# Nanobody design against a bacterial DUF6916 domain-containing protein

Target, a bacterial DUF6916 domain-containing protein: MLEGLTAAQFSSRIGESFVLRLDGGEPPELELVLSEVAEGPVDPRPPEARRAPFSLLFRGPASPALPQRIYKLRHRELGELEIFLVPIRRDAQGLVYEAIFG

Starting nanobody (numbered sequentially, not by an antibody scheme): EVQLVESGGGVVQPGGSLRLSCAASGFTFSDYVMSWVRQAPGKGPEWVSYIYPFGNPTRYADSVKGRFTISRDNSKNTLYLQMNSLRPEDTALYYCAKPEFPEDVTPEDLSSQGTLVTVSS

Modelled complex:
């Protein structure tokens, strides 16, 4: 249930773990750590009360690399979230993923 | 099979403009982040810009910010790059890609012939 989440709710959780399951994968779960939150400009909203767009960066392990896709992530307080993750780059500390909300 | 065909390259003077197009087929274009990648003579591939499925957000390498604009038309399965204020260092073979890592491109991401842009007086 992603409707109603705001950039502020994620900003307070930088450094916290979001865990996803890999169906049939090794390891069976991966830990992604929220590293950045960036809020975009607010568009005029349709009547459905969409939230302002924002983006998240997550850091994950160097392997496995997750293809761009919707994944289920679990956070200890936010619960289960379905997030479109895009692996944007890799570096010496692992992989960086971007997610776009809104 | 994924097919990407670039067009619109040519020879222009510094300060000029070009618009590149990429016709995509063999996959659901509207589901993917798509990118422009360039390769200058004697250099490895360099990401230029990428764009999310519904046209937003867009991301740009620092070297092209403010000069280049990426866009897409999902109804035509076409990716575009508007290049303004061109400089000699923009001279390169330009490729359309469905990248694995949009900001960390490899030769394996380049499956097409590209379109050549030459910026020269």
């Amino acid at each position: 249930m992603l409707e109603g989440l705001t950039a502020a709710q994620f900003s307070s959780r930088i450094g916290e773990s979001f865990v996803l399951r890999l169906d049939g994968g090794e390891p069976p779960e991966l830990e992604l750590v929220l590293s950045e939150v960036a809020e975009g400009p607010v568009d005029p909203r349709p009547p459905e009360a969409r939230r302002a767009p924002f983006s998240l960066l997550f850091r994950g392990p160097a392997s496995p690399a997750l293809p761009q896709r919707i994944y289920k992530l679990r956070h200890r307080e936010l619960g289960e979230l379905e997030i479109f993750l895009v692996p944007i780059r890799r570096d010496a500390q692992g992989l960086v993923y971007e997610a776009i909300f809104g | 099979e994924v097919q990407l065909v670039e067009s619109g390259g040519g020879v222009v003077q510094p300060g000029g403009s070009l618009r590149l197009s990429c016709a995509a087929s063999g996959f659901t274009f509207s589901d993917y982040v798509m990118s422009w990648v360039r390769q200058a003579p004697g250099k490895g591939p360099e990401w230029v810009s990428y764009i999310y499925p519904f046209g937003n957000p867009t991301r740009y390498a620092d070297s092209v910010k403010g000069r280049f604009t990426i866009s897409r038309d999902n109804s035509k399965n076409t990716l575009y790059l508007q290049m303004n204020s061109l400089r000699p260092e923009d001279t390169a073979l330009y490729y359309c890609a469905k990248p694995e890592f949009p900001e960390d491109v490899t030769p394996e991401d380049l499956s097409s012939q590209g379109t050549l842009v030459t910026v020269s007086s």

All structures and binding effects here are computational predictions, and none was measured by experiment.

## D104->G

D104->G leaves predicted affinity about where it is in the starting design, which stays the current lead. The binder's aspartate lies against target R89 and R90 and forms a salt bridge with R90, whereas glycine only grazes target I88. The salt bridge therefore seems dispensable in this setting.

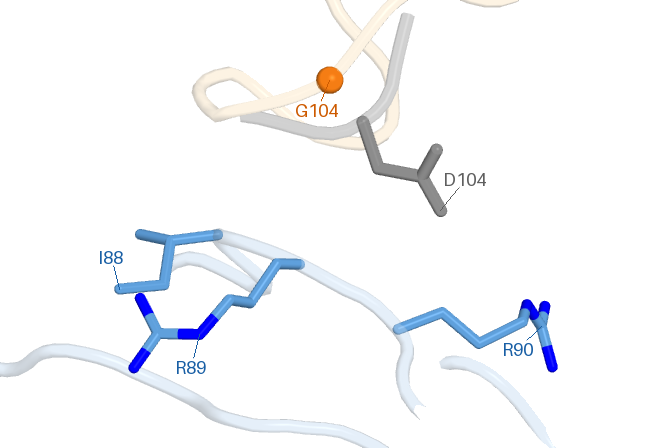
D104->G beside target I88, R89 and R90, with the old side chain in gray, the new one in orange and target residues in blue. Throughout, dashed lines are the polar contacts of just the one model drawn; the text counts only contacts that most of the models share.

## P53->N + G55->L

The mutant P53->N + G55->L is predicted to bind better and becomes the current lead. Neither original binder residue has a lasting contact with the target. N53 now brushes target F84, and L55 just reaches target I100, F101 and G102.

Binder F54, between them, settles against target F84 and I100, and binder P99 gains a backbone hydrogen bond to target Q68. The benefit may come from seating this loop better on a hydrophobic surface, though neither replacement can be credited alone.

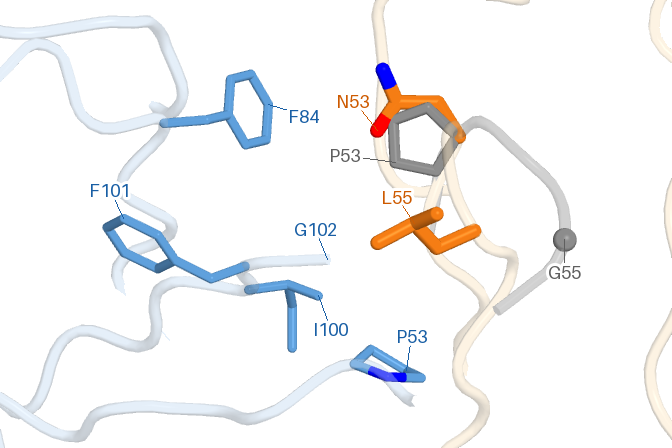
P53->N + G55->L near target P53, F84, I100, F101 and G102, with the old binder laid onto the new pose.

## Y52->N

With Y52->N, predicted affinity is far lower, and the current lead is kept. The binder's tyrosine rests against target V86, E98 and I100 and hydrogen-bonds to E98. The mutant cannot be placed reliably on the target, so its contacts are unknown. Asparagine is probably too short and polar to cover the hydrophobic residues while also reaching the carboxylate.

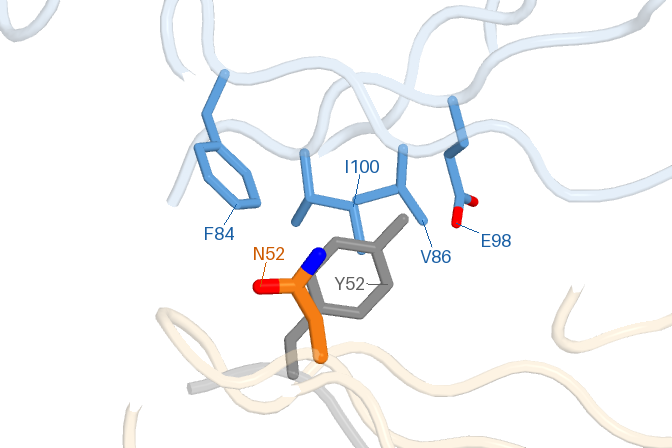
Y52->N with target F84, V86, E98 and I100.

## P57->F

P57->F makes the modelled interaction stronger and is carried forward in the current lead. Proline and phenylalanine both contact target I100, and the new contacts appear nearby. Binder Y50 hydrogen-bonds to target E98, binder R59 hydrogen-bonds to target S55, and binder L55 closes onto target G102. The larger ring may fill this edge of the interface better and help position its neighbors.

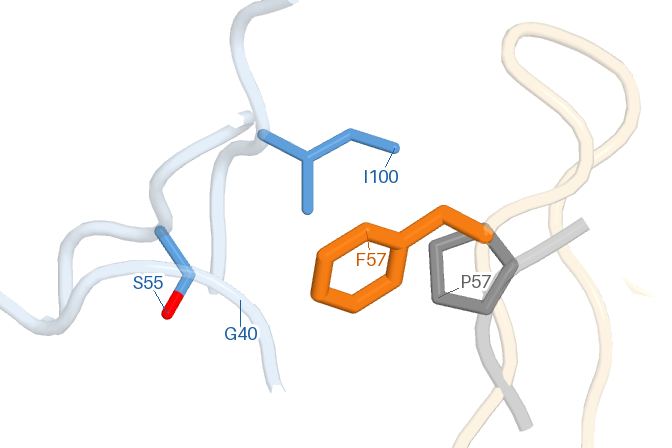
P57->F with target G40, S55 and I100.

## Y32->R + F54->E

The predicted effect of Y32->R + F54->E is negative, so the pair is dropped. R32 keeps only a trace of the tyrosine's contact with target Q68, and E54 gives up the ring's contacts with target F84 and I100. The hydrogen bonds from binder V33 to target Q68 and from binder Y50 to target E98 also disappear, although binder F57 touches more of the target. A carboxylate is a plausible misfit on a hydrophobic patch, but either replacement could be responsible.

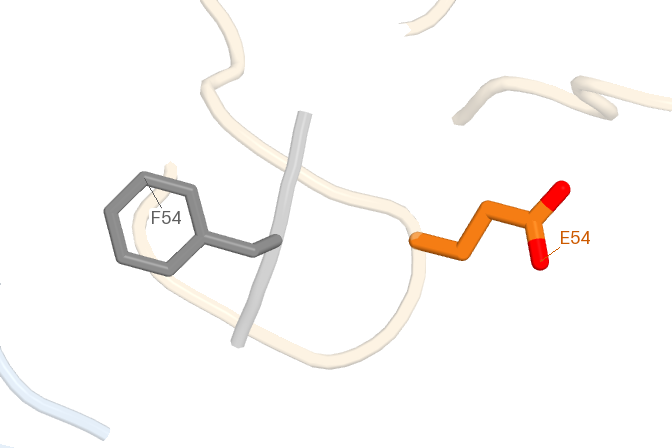
F54->E, with the old binder laid onto the new pose and no target residue near enough to draw.

## Y52->L + N56->E

Y52->L + N56->E is predicted to bind far worse, and the current lead stands. Binder Y52 spans target F84, V86, E98 and I100, while binder N56 has no stable partner. No dependable binding pose emerges for the mutant. Leucine is hydrophobic but lacks the flat ring and the hydroxyl that bonds to E98, a likely cost to which the added glutamate may contribute.

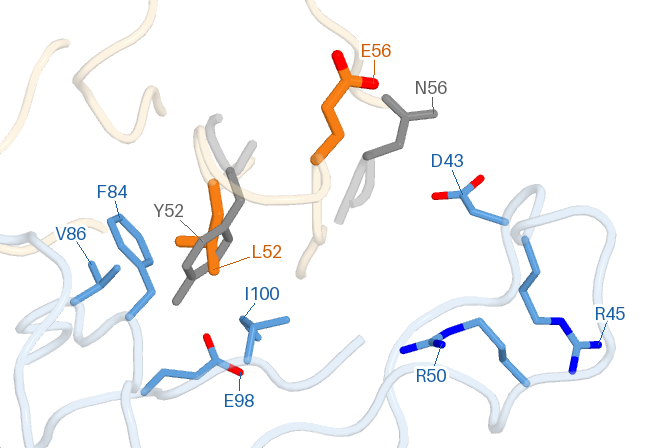
Y52->L + N56->E among target D43, R45, R50, F84, V86, E98 and I100.

## Y52->V + T58->I

The modelled interaction gets much weaker with Y52->V + T58->I, and neither replacement is kept. Of the tyrosine's partners, valine retains only target I100. Binder position 58 makes no lasting contact before or after. Binder Y32 and V33 also lose their hold on target Q68, which instead bonds to the backbone of binder D31. This suggests that a small residue at 52 lets the neighboring loop shift.

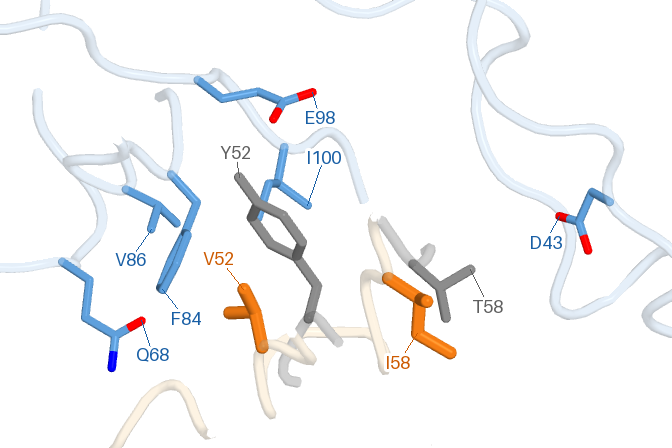
Y52->V + T58->I with target D43, Q68, F84, V86, E98 and I100.

## T58->Q + D104->R

T58->Q + D104->R is expected to hurt binding and is not adopted. Binder position 58 again has no consistent partner. In the current lead, binder D104 lies against target R89, while an arginine there brings positive charge close to target R90. Repulsion is a reasonable explanation and fits the earlier tolerance of uncharged glycine, although the arginine is not tested alone.

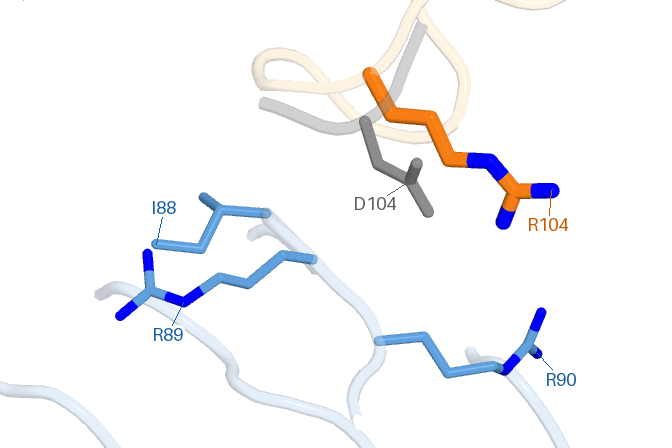
D104->R beside target I88, R89 and R90.

## F54->I + N56->G

Predicted affinity is lower for F54->I + N56->G, so the current lead is unchanged. Isoleucine does not maintain the phenylalanine's contacts with target F84 and I100, and G56 only skims target D43. Hydrophobicity alone may be insufficient at binder position 54 without the reach of a ring. Extra loop flexibility from glycine could also play a part.

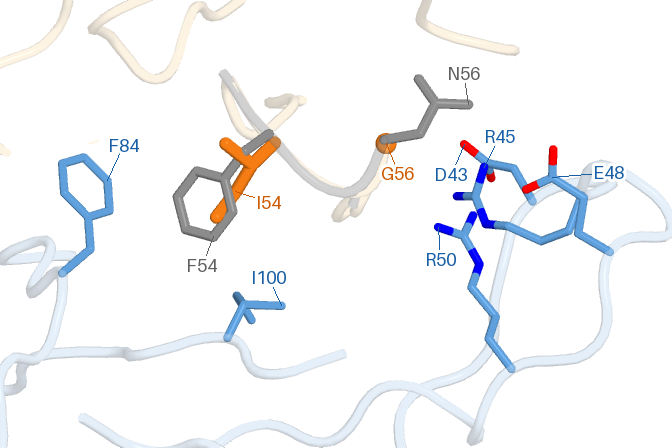
F54->I + N56->G with target D43, R45, E48, R50, F84 and I100.

## Y32->D + F101->V

Y32->D + F101->V is predicted to bind worse and is set aside. Binder F101 spreads across target A65, P87, I88, R89, R90 and L95, whereas valine reaches only P87, I88 and R89. D32 makes little contact with target Q68, and binder P99 loses its backbone hydrogen bond to that residue. Both new side chains are smaller, so reduced coverage at either site could explain the result.

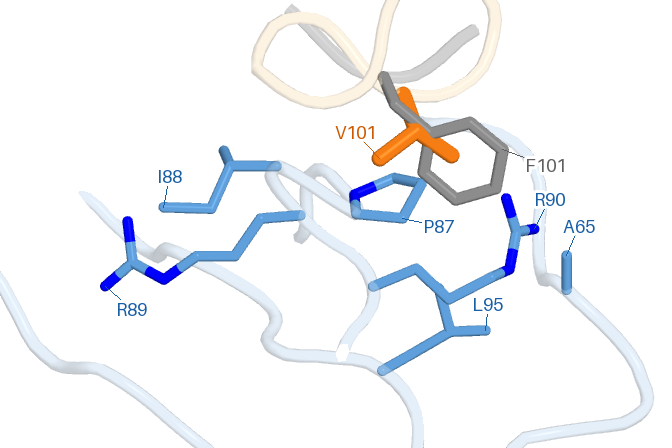
F101->V against target A65, P87, I88, R89, R90 and L95.

## N53->M + P102->M

N53->M + P102->M has a positive predicted effect, and this mutant becomes the current lead. M53 lies firmly against target F84, which asparagine only brushed. M102 keeps the proline's contacts with target V86 and I88 and adds backbone-to-backbone hydrogen bonding with target P87 and I88. Unlike proline, methionine has a backbone NH to offer this target strand.

Binder D104 also gains contact with target R90, while binder V33 leaves target V86 and binder P99 loses its bond to target Q68. Better strand pairing and fuller cover of F84 plausibly outweigh these losses, but their shares cannot be separated.

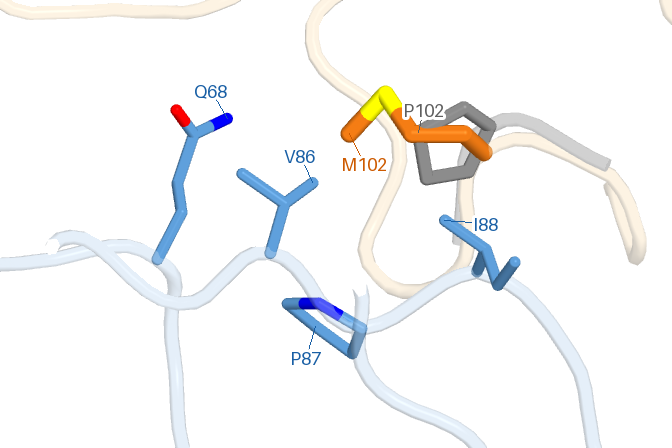
P102->M with target Q68, V86, P87 and I88.

## Y52->E + F101->M

For Y52->E + F101->M, predicted affinity is much lower, and the current lead stays. E52 still touches target I100, but it puts a negative charge beside target E98, where tyrosine made a hydrogen bond. M101 keeps the phenylalanine's partners except target R90, and binder D104 loses its salt bridge to that arginine. Given the other mutants at position 52, losing the tyrosine is the likelier cause, perhaps compounded by repulsion.

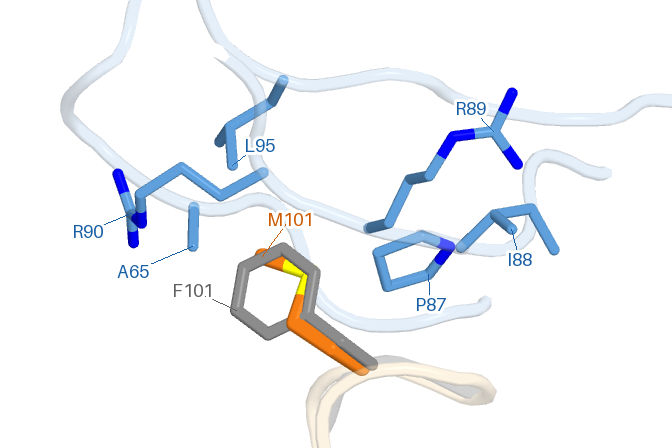
F101->M against target A65, P87, I88, R89, R90 and L95.

## F54->V + F101->G

F54->V + F101->G is expected to hurt binding severely and is discarded. In the current lead, binder F54 covers target F84 and I100, and binder F101 covers target P87 through R90 and L95. The mutant's placement is too uncertain to assign contacts. Removing both rings presumably strips hydrophobic support from separate parts of the interface at once.

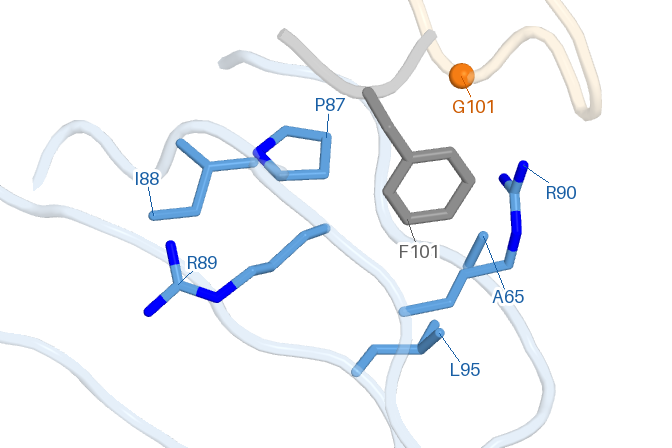
F101->G with target A65, P87, I88, R89, R90 and L95, the mutant being laid onto the earlier design's pose.

## L55->I + F101->I

L55->I + F101->I is predicted to bind about as well as the current lead, which is retained. I55 keeps target G102 and adds target I100, and I101 reaches the same residues as the phenylalanine. Some contacts lapse, including the backbone bond between binder M102 and target I88. At least alongside I55, a bulky aliphatic residue seems able to stand in for the ring at binder position 101.

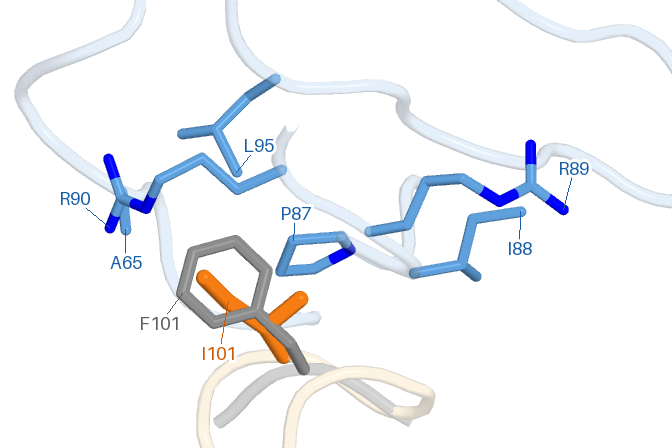
F101->I against target A65, P87, I88, R89, R90 and L95.

## D31->N

The predicted effect of D31->N is neutral, and the replacement is not carried forward. Aspartate and asparagine both make only glancing contact with target Q68 and F84. The charge at this peripheral binder position appears to matter little.

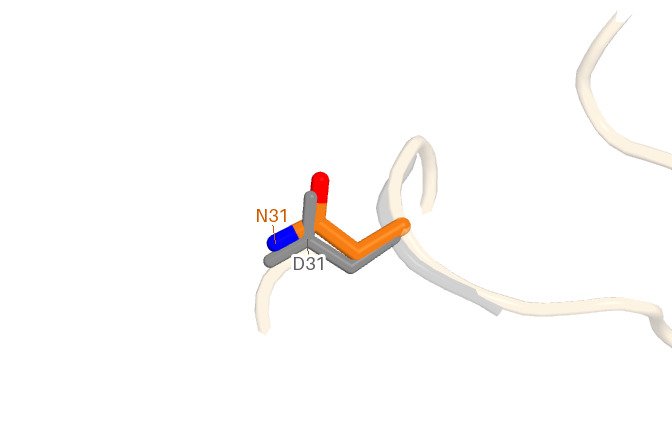
D31->N, with no target residue close enough to be shown.

## V33->N + D104->I

With V33->N + D104->I, the modelled interaction gets far weaker, so the current lead is kept. N33 still hydrogen-bonds to target Q68, but the valine's backbone bond is gone. I104 stays against target R89 and R90 without the salt bridge. Binder Y32 also loses target Q68, and binder F101 loses target I88 and R89. Since giving up the salt bridge cost little in the starting design, this wider loosening may matter more.

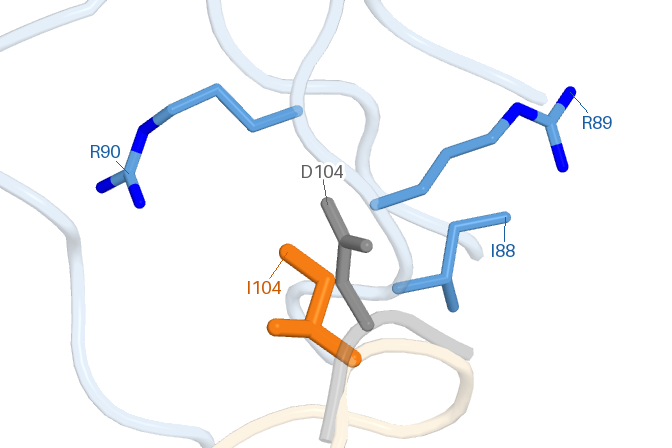
D104->I beside target I88, R89 and R90.

## D104->P

D104->P is predicted to bind worse and is not kept. Proline trades the aspartate's contacts with target R89 and R90, including the salt bridge, for a faint touch on R90. Binder M102 loses target V86 and its backbone bond with target P87, and binder F101 loses target R89, although binder E103 gains a backbone bond with R90. Glycine was tolerated here in an earlier background, so proline's rigidity may be shifting the loop along the target strand.

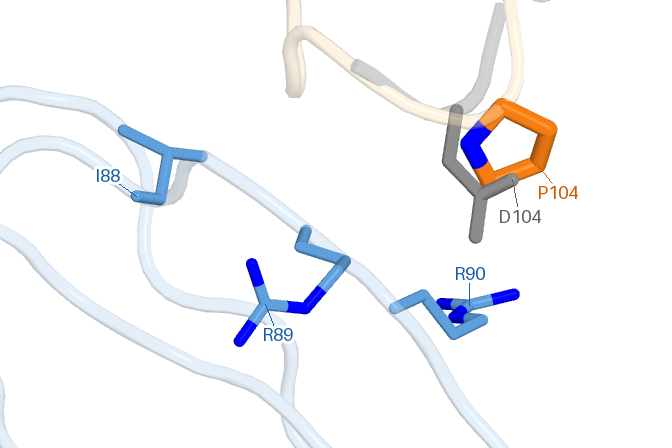
D104->P beside target I88, R89 and R90.

## Final design: P53->M + G55->L + P57->F + P102->M

The best design overall is the lead established by N53->M + P102->M. It is predicted to bind far better than the starting nanobody, and its interface is modelled with confidence.

Final sequence: EVQLVESGGGVVQPGGSLRLSCAASGFTFSDYVMSWVRQAPGKGPEWVSYIYMFLNFTRYADSVKGRFTISRDNSKNTLYLQMNSLRPEDTALYYCAKPEFMEDVTPEDLSSQGTLVTVSS

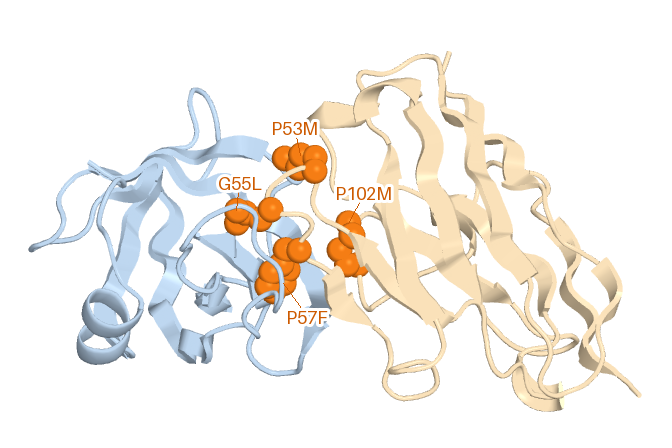
The final complex, with the target in pale blue, the binder in pale orange and side chains that differ from the start as orange spheres.

## What the target wants from a binder

The predictions favor tyrosine at binder position 52, with its ring over target F84, V86 and I100 and a hydrogen bond to target E98. Around it they favor large hydrophobic residues: M53, F54, L55 and F57, of which only F57 is tested alone. Binder Y50 and R59 supply further polar partners for target E98, while binder Y32 and the V33 backbone hold target Q68.

Along the target strand from V86 to R90, the favored binder has a bulky hydrophobic residue at 101 (phenylalanine, or possibly isoleucine) and backbone pairing through M102 and E103. Its acidic E103 and D104 complement target R89 and R90, though the charge at 104 appears optional in the starting design.

The predictions argue most strongly against replacing binder Y52, and also against proline at 104. With less certainty, because the replacements come in pairs, they disfavor smaller or charged residues at 54, valine or glycine at 101, charge at 32, asparagine at 33, and arginine or isoleucine at 104.